# Substitutions in a nanobody directed at an SH3 domain-containing protein

A single arginine stands out among the mostly uncharged loop and strand residues of this site on the target, an SH3 domain-containing protein. The binder facing it is a nanobody of 116 residues.

Target sequence: MRSVVWGRGAVVAALSAGALALATGSASAAAAIPVTTDFGPSVYRTAHTRDGKVGVLDLRAGDSIVADCWDRGDNINNRGNVWYHTLSERYGTSIGQELFVEGWTYGAYIDGNQAFHEGTVPEC

Starting nanobody: QLQLVESGGGLVQAGGSLRLSCTASGSTIVMGWFRQGPGKEREFVAVINTDTGNTYYVDSVKGRFTISRDNAKNTLYLQMNSLKSEDTAVYYCAALARGVYRSFYWGKGTRVTVSS

Backbone model:
Amino acid sequence: MRSVVWGRGAVVAALSAGALALATGSASAAAAIPVTTDFGPSVYRTAHTRDGKVGVLDLRAGDSIVADCWDRGDNINNRGNVWYHTLSERYGTSIGQELFVEGWTYGAYIDGNQAFHEGTVPEC
Amino acid sequence: QLQLVESGGGLVQAGGSLRLSCTASGSTIVMGWFRQGPGKEREFVAVINTDTGNTYYVDSVKGRFTISRDNAKNTLYLQMNSLKSEDTAVYYCAALARGVYRSFYWGKGTRVTVSS
Repeated sequence: MRSVVWGRGAVVAALSAGALALATGSASAAAAIPVTTDFGPSVYRTAHTRDGKVGVLDLRAGDSIVADCWDRGDNINNRGNVWYHTLSERYGTSIGQELFVEGWTYGAYIDGNQAFHEGTVPEC
Repeated sequence: QLQLVESGGGLVQAGGSLRLSCTASGSTIVMGWFRQGPGKEREFVAVINTDTGNTYYVDSVKGRFTISRDNAKNTLYLQMNSLKSEDTAVYYCAALARGVYRSFYWGKGTRVTVSS
């Protein structure tokens, strides 16, 4: 069986857009951010690691997240304080599924803060 | 090579309950359940991280199904309550082996039939 393709998550984009349109003017900013580092980032309950992981499996290169904004949080290993507000985990090779787990991912460990620097997602 | 053996499938009336089990032959980092209904593609049901205990469920089973694991027995469970005819499927245990992992290992499946 082959179910590793992310394309089954169309509901996520619609839900994110619908929720933001009702609550804020920034709903259309949700974007897929590829994991490009080997740090093994996780989805946390908050942008503070002491509050624990909510993600199912640490992400790796070939995976991605869907995020809609960034905010400040813990500074891990002096690599900055940028965190992506995460709406889903997209596992490219392992689980092969998009899991709609809401939380926070450390930007430096996702993509070296590239999406933050490029303005891919706004500040929350 | 990781081997997975499911059990617990059977015939049950709508509204009833059933518990599936899956024993893994080796160390895992993630275990889960998929199902394939008649004429349908295999779909994701639920997953658990064997270290953290974090879980995720497909929306259609939230509040009705509970995934859990007995670490000492290396056994995964799926408690299925408030069963509906739409839950009729072959249920497959799936796991990622600890260490080098790339894709799920699969059990042979256990059949669940929900009669109205």

Numbering runs sequentially along each chain and follows no antibody scheme. All structures are predicted, and every outcome comes from comparing computed interfaces, not from measurement. Each trial alters the incumbent, the best design so far, and substitutions always refer to the binder.

## Trial 1: N49R and R102D

Binder N49 rests against target V56 and hydrogen-bonds to its backbone, while binder R102 shares a backbone hydrogen bond with target S94. The binder with both substitutions is predicted to be far weaker than the incumbent. No reliable pose emerges, and the loss cannot be divided between the two changes.

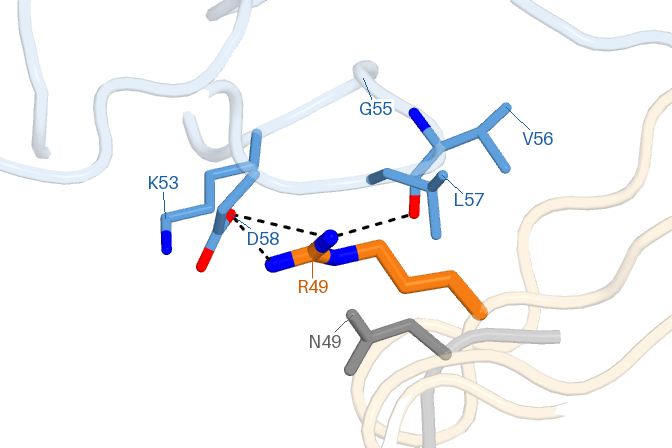
N49R, with the old side chain gray, the new one orange, and target K53, G55, V56, L57 and D58 blue. Here and below, any dashes link polar atoms that lie close in one sampled model; the text follows the consensus of the predictions, so the two can differ.

## Trial 2: T55W and F104I

Binder T55 only grazes target V56, whereas binder F104 lies against target I95. As a result of the pair, predicted affinity falls sharply. The variant's placement is uncertain. Added bulk at 55 or the missing ring at 104 could be responsible.

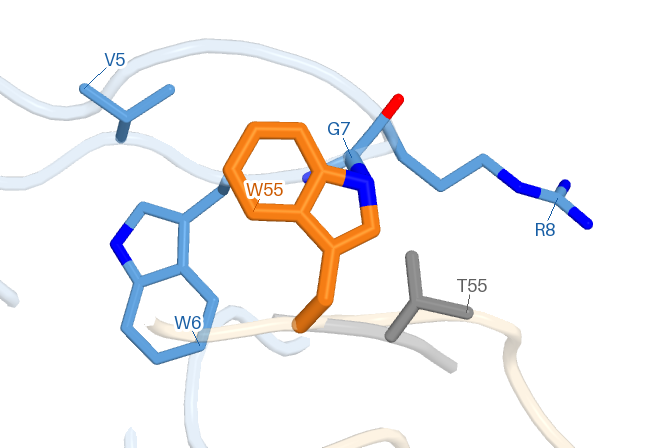
T55W, shown with target V5, W6, G7 and R8.

## Trial 3: N54Y

Binder N54 hydrogen-bonds to the backbone of target K53 and G55 and touches target V54. N54Y greatly weakens modelled affinity and leaves no trustworthy pose. A compact amide probably fits the backbone of this loop in a way that a long aromatic side chain cannot.

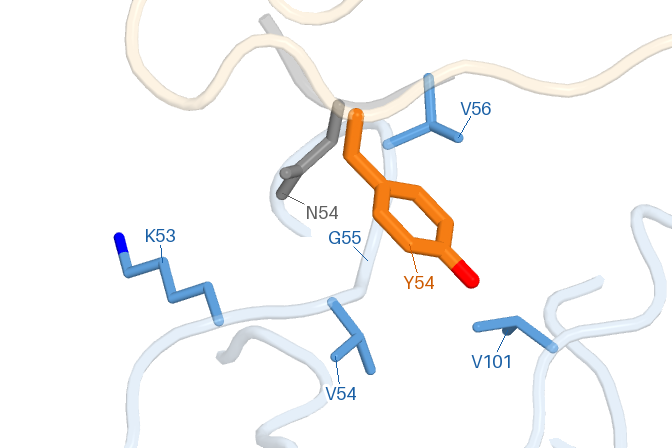
N54Y, shown with target K53, V54, G55, V56 and V101.

## Trial 4: V47T

Binder V47 makes a nonpolar contact with target V56. The prediction for V47T is that binding is down steeply, with no dependable pose. Threonine has nearly the shape of valine, so the likely cost is a hydroxyl placed in a hydrophobic contact.

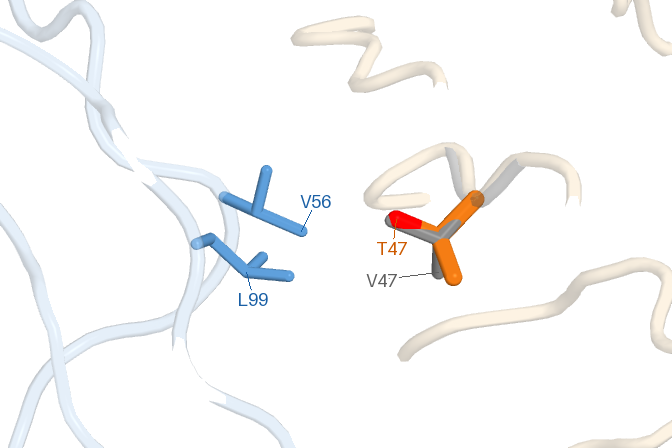
V47T laid onto the incumbent's pose, with target V56 and L99.

## Trial 5: N54V and Y56I

Binder N54 holds the target loop from K53 to G55. Binder Y56 lies across target L99, F100 and V101 and hydrogen-bonds to the F100 backbone. The double mutant looks like a long step backward in predicted binding. It cannot be placed with confidence. Neither new side chain can form hydrogen bonds, which may explain the loss, though their effects are not separated.

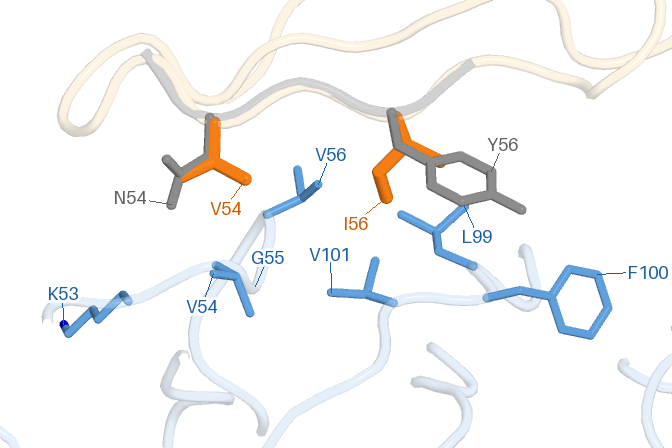
N54V and Y56I laid onto the incumbent's pose, with target K53 to V56 and L99 to V101.

## Trial 6: Y101P

Binder Y101 leans on the site's arginine, target R60. With proline here, the binder is expected to be much weaker than the incumbent. No convincing pose is found. Proline restricts the backbone and removes its amide hydrogen, so it may distort the binding loop.

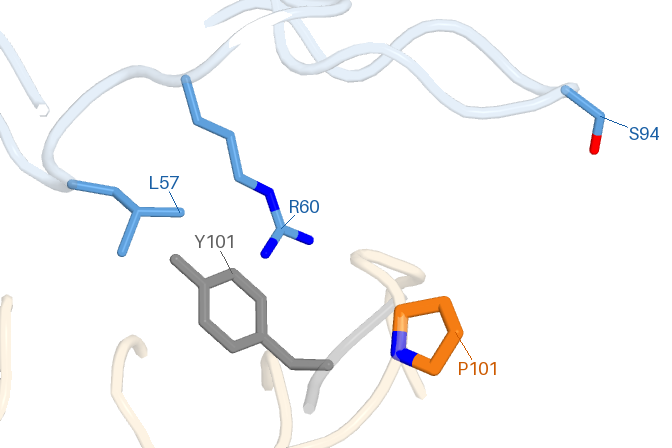
Y101P, shown with target L57, R60 and S94.

## Trial 7: A97L

The incumbent is still the starting nanobody, whose A97 has no consistent contact with the target. As a result of A97L, predicted affinity increases, and this variant becomes the incumbent. Leucine makes no lasting contact either, so the contacts do not explain the gain.

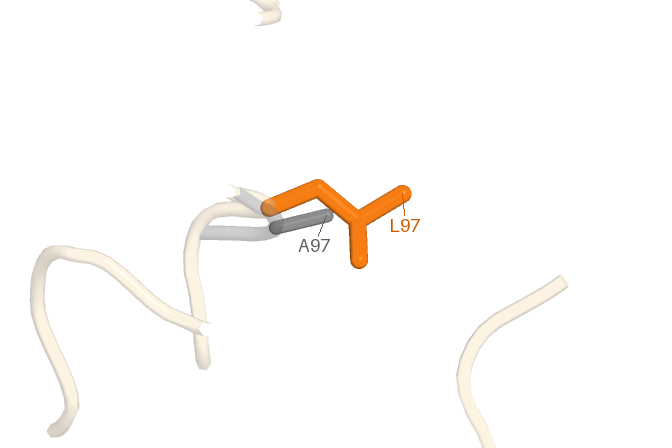
A97L, with no target residue near enough to be drawn.

## Trial 8: R102D

In the new incumbent, binder R102 only brushes target T93 and S94. R102D greatly improves computed affinity and is carried forward.

Binder D102 forms a salt bridge with target R60 and a backbone-to-backbone hydrogen bond with target S94. Its neighbour Y101 gains packing against target L57 and a backbone hydrogen bond to target R60. Removing a bulky positive residue near the target's arginine plausibly lets the loop settle. The result also points to N49R as the liability in trial 1, although that variant lacks A97L.

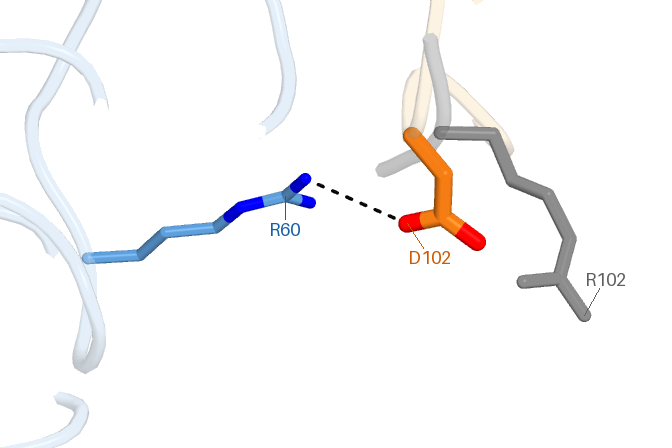
R102D, shown with target R60.

## Trial 9: T55Y and V100D

Binder T55 skims target V56, and binder V100 has no regular partner on the target. The prediction for the pair is that binding is up, and both substitutions join the incumbent.

The tyrosine still only skims target V56, and the aspartate finds no steady partner. Elsewhere, binder V30 gains contact with target I95, while binder Y101 loses its backbone hydrogen bond to target R60. The benefit may be indirect, and neither substitution can be credited alone.

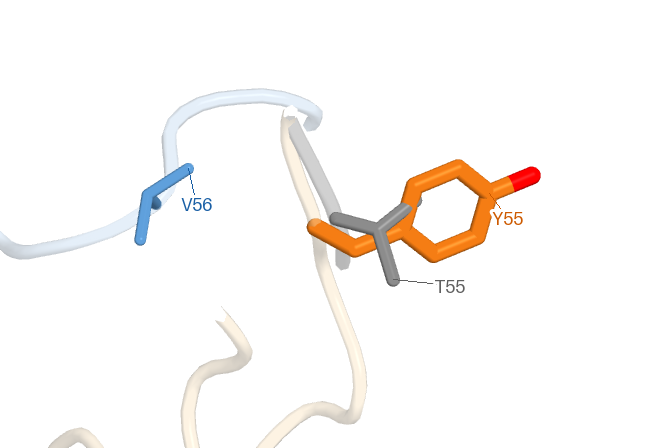
T55Y, shown with target V56.

## Trial 10: L96E and Y101S

Binder L96 sits against target S94, and binder Y101 against target L57 and R60. In the prediction, this mutant looks like a major setback.

Binder E96 now forms a salt bridge with target R60, which binder S101 touches and engages through a backbone hydrogen bond. Binder D102 loses both its salt bridge and its bond to target S94. Target I95 loses binder V30 and gains binder F44, and binder F104 reaches target S94. The glutamate may compete with D102 for the arginine, though lost packing could matter as much.

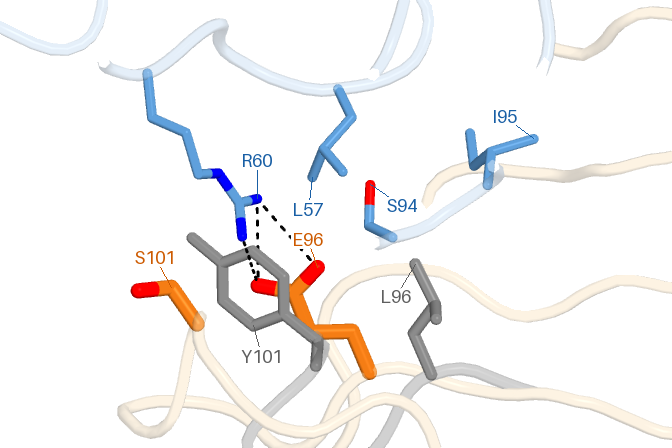
L96E and Y101S, shown with target L57, R60, S94 and I95.

## Trial 11: L96T

Here binder L96, which touches target S94, changes alone. The binder with L96T is predicted to be far weaker than the incumbent. Threonine keeps no steady target contact, and binder D102 loses its backbone bond to target S94, although binder F104 gains contact with that serine. Leucine's nonpolar bulk probably supports the loop's arrangement, which would also fit trial 10.

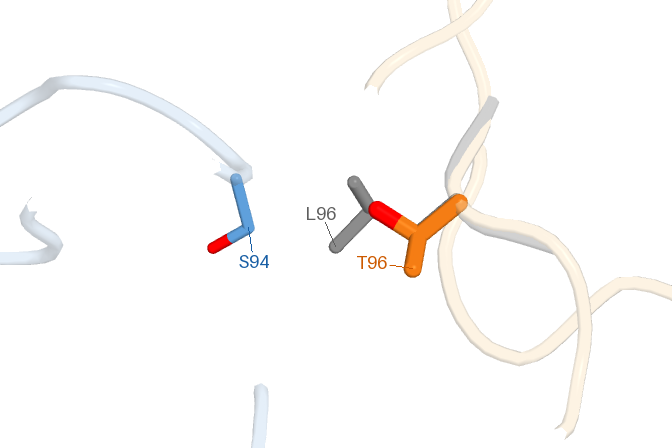
L96T, with the old binder laid onto the new pose beside target S94.

## Trial 12: D102S

Binder D102 pairs with target R60 and bonds through its backbone to target S94. After D102S, predicted affinity roughly holds, and the incumbent keeps its aspartate. Serine retains the backbone bond without the salt bridge. The gain in trial 8 therefore seems to owe more to removing arginine than to creating a charge pair.

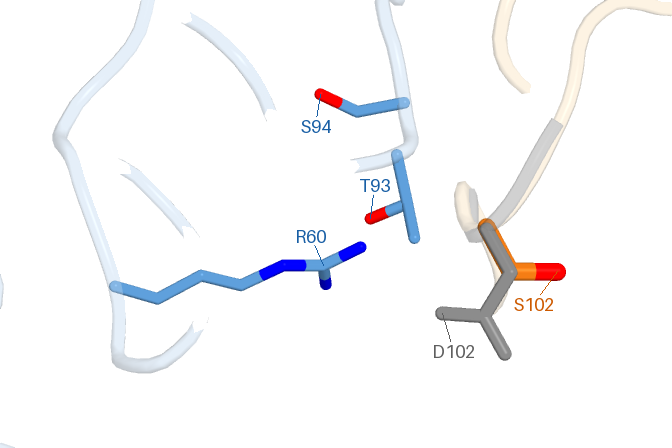
D102S, shown with target R60, T93 and S94.

## Trial 13: Y56G and D102S

Binder Y56 covers target L99, F100 and V101, while binder D102 engages target R60 and S94. Together these substitutions severely weaken modelled affinity.

The glycine merely grazes target V56, and the serine scarcely reaches target T93 and S94. Binder V47 shifts from target V56 to L99, and binder V30 leaves target I95. Since D102S alone is tolerated, losing the tyrosine's packing and hydrogen bond is the likely cause.

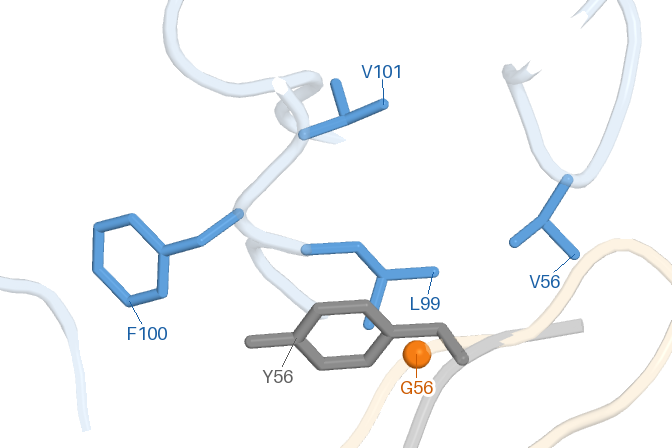
Y56G, shown with target V56, L99, F100 and V101.

## Trial 14: N49F and Y101D

Binder N49 bonds to the backbone of target V56, and binder Y101 contacts target L57 and R60. The computed verdict is that binding is down heavily, with no credible pose. Phenylalanine cannot replace the amide's hydrogen bond, and another aspartate between binder D100 and D102 may crowd negative charge. Either could account for the loss.

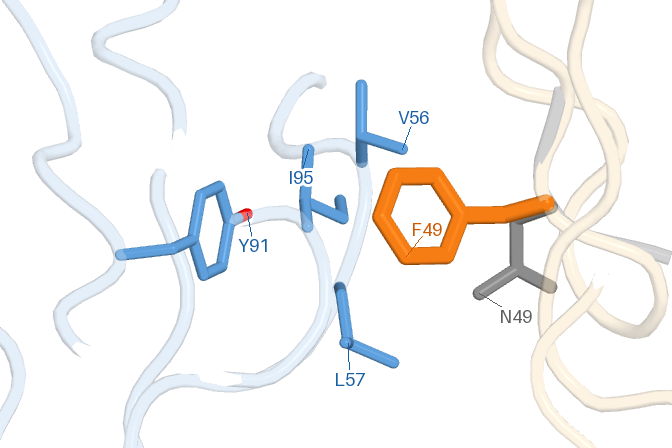
N49F laid onto the incumbent's pose, with target V56, L57, Y91 and I95.

## Trial 15: Y101V

This substitution removes the binder ring that lies against target L57 and R60. The mutant looks about even in predicted binding, so the incumbent stays. The new valine touches target R60 and S94, while binder D102 loses its backbone bond to target S94. An aromatic ring appears dispensable here.

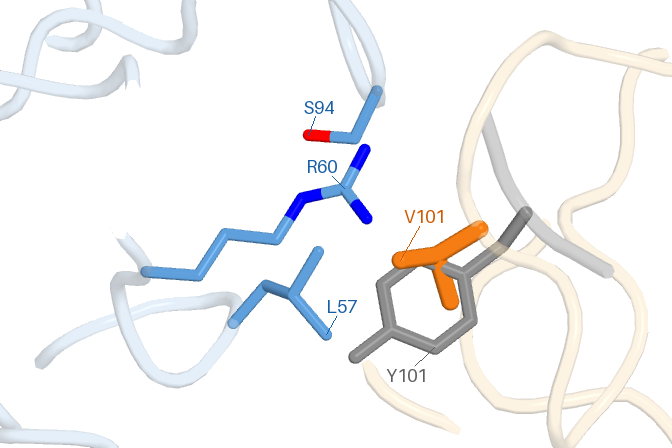
Y101V, shown with target L57, R60 and S94.

## Trial 16: Y101N

A small polar residue now replaces the same tyrosine beside target L57 and R60. The binder with Y101N is predicted to be comparable to the incumbent, which is retained. Asparagine hydrogen-bonds to target R60, perhaps offsetting the lost packing. This tolerance suggests that proline's penalty in trial 6 arises in the backbone.

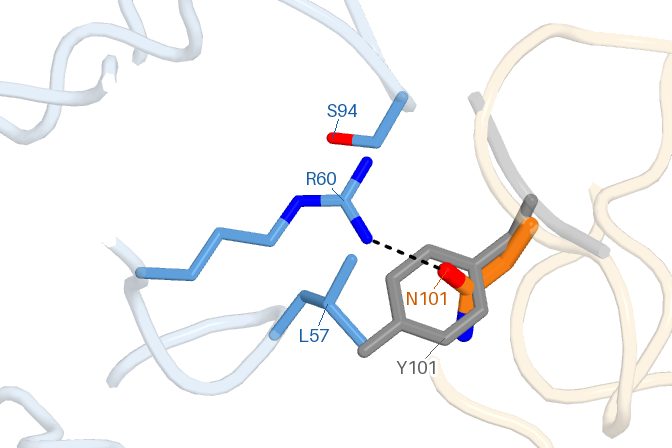
Y101N, shown with target L57, R60 and S94.

## The design with T55Y, A97L, V100D and R102D

The best design of the series carries these four substitutions. It ranks far above the start in predicted binding, and its interface is modelled with confidence.

Final nanobody: QLQLVESGGGLVQAGGSLRLSCTASGSTIVMGWFRQGPGKEREFVAVINTDTGNYYYVDSVKGRFTISRDNAKNTLYLQMNSLKSEDTAVYYCAALLRGDYDSFYWGKGTRVTVSS

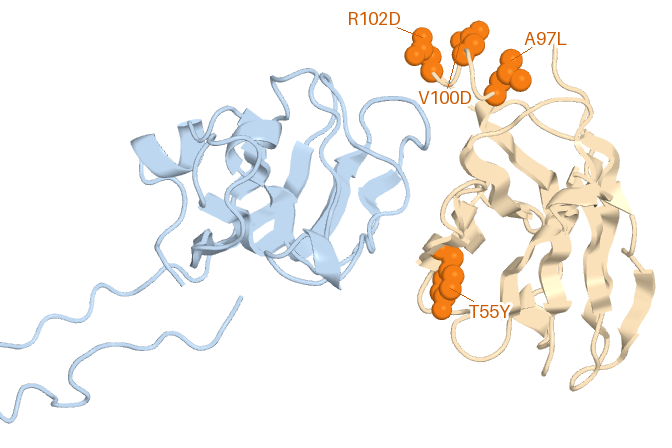
The whole final complex, with the target pale blue, the binder pale orange and the side chains that differ from the start as orange spheres.

The predictions favor a binder that meets the target's loop backbone with hydrogen bonds: asparagine at binder 54, probably asparagine at 49, and tyrosine at 56, whose ring also covers target L99 to V101. They favor nonpolar side chains at binder 47 and 96, against target V56 and S94 respectively. Binder V30, F34, F44 and F104 complete the packing over target L57, I95, Q97 and L99, although none is varied alone. Leucine at binder 97 and the pair Y55 and D100 help with little or no direct contact.

Near target R60, the predictions allow more choice: aspartate or serine at binder 102, and tyrosine, valine or asparagine at 101. In the binder, they disfavor arginine at 102, proline at 101, threonine at 47 or 96, and replacements that give up the side-chain hydrogen bonds to the target's backbone.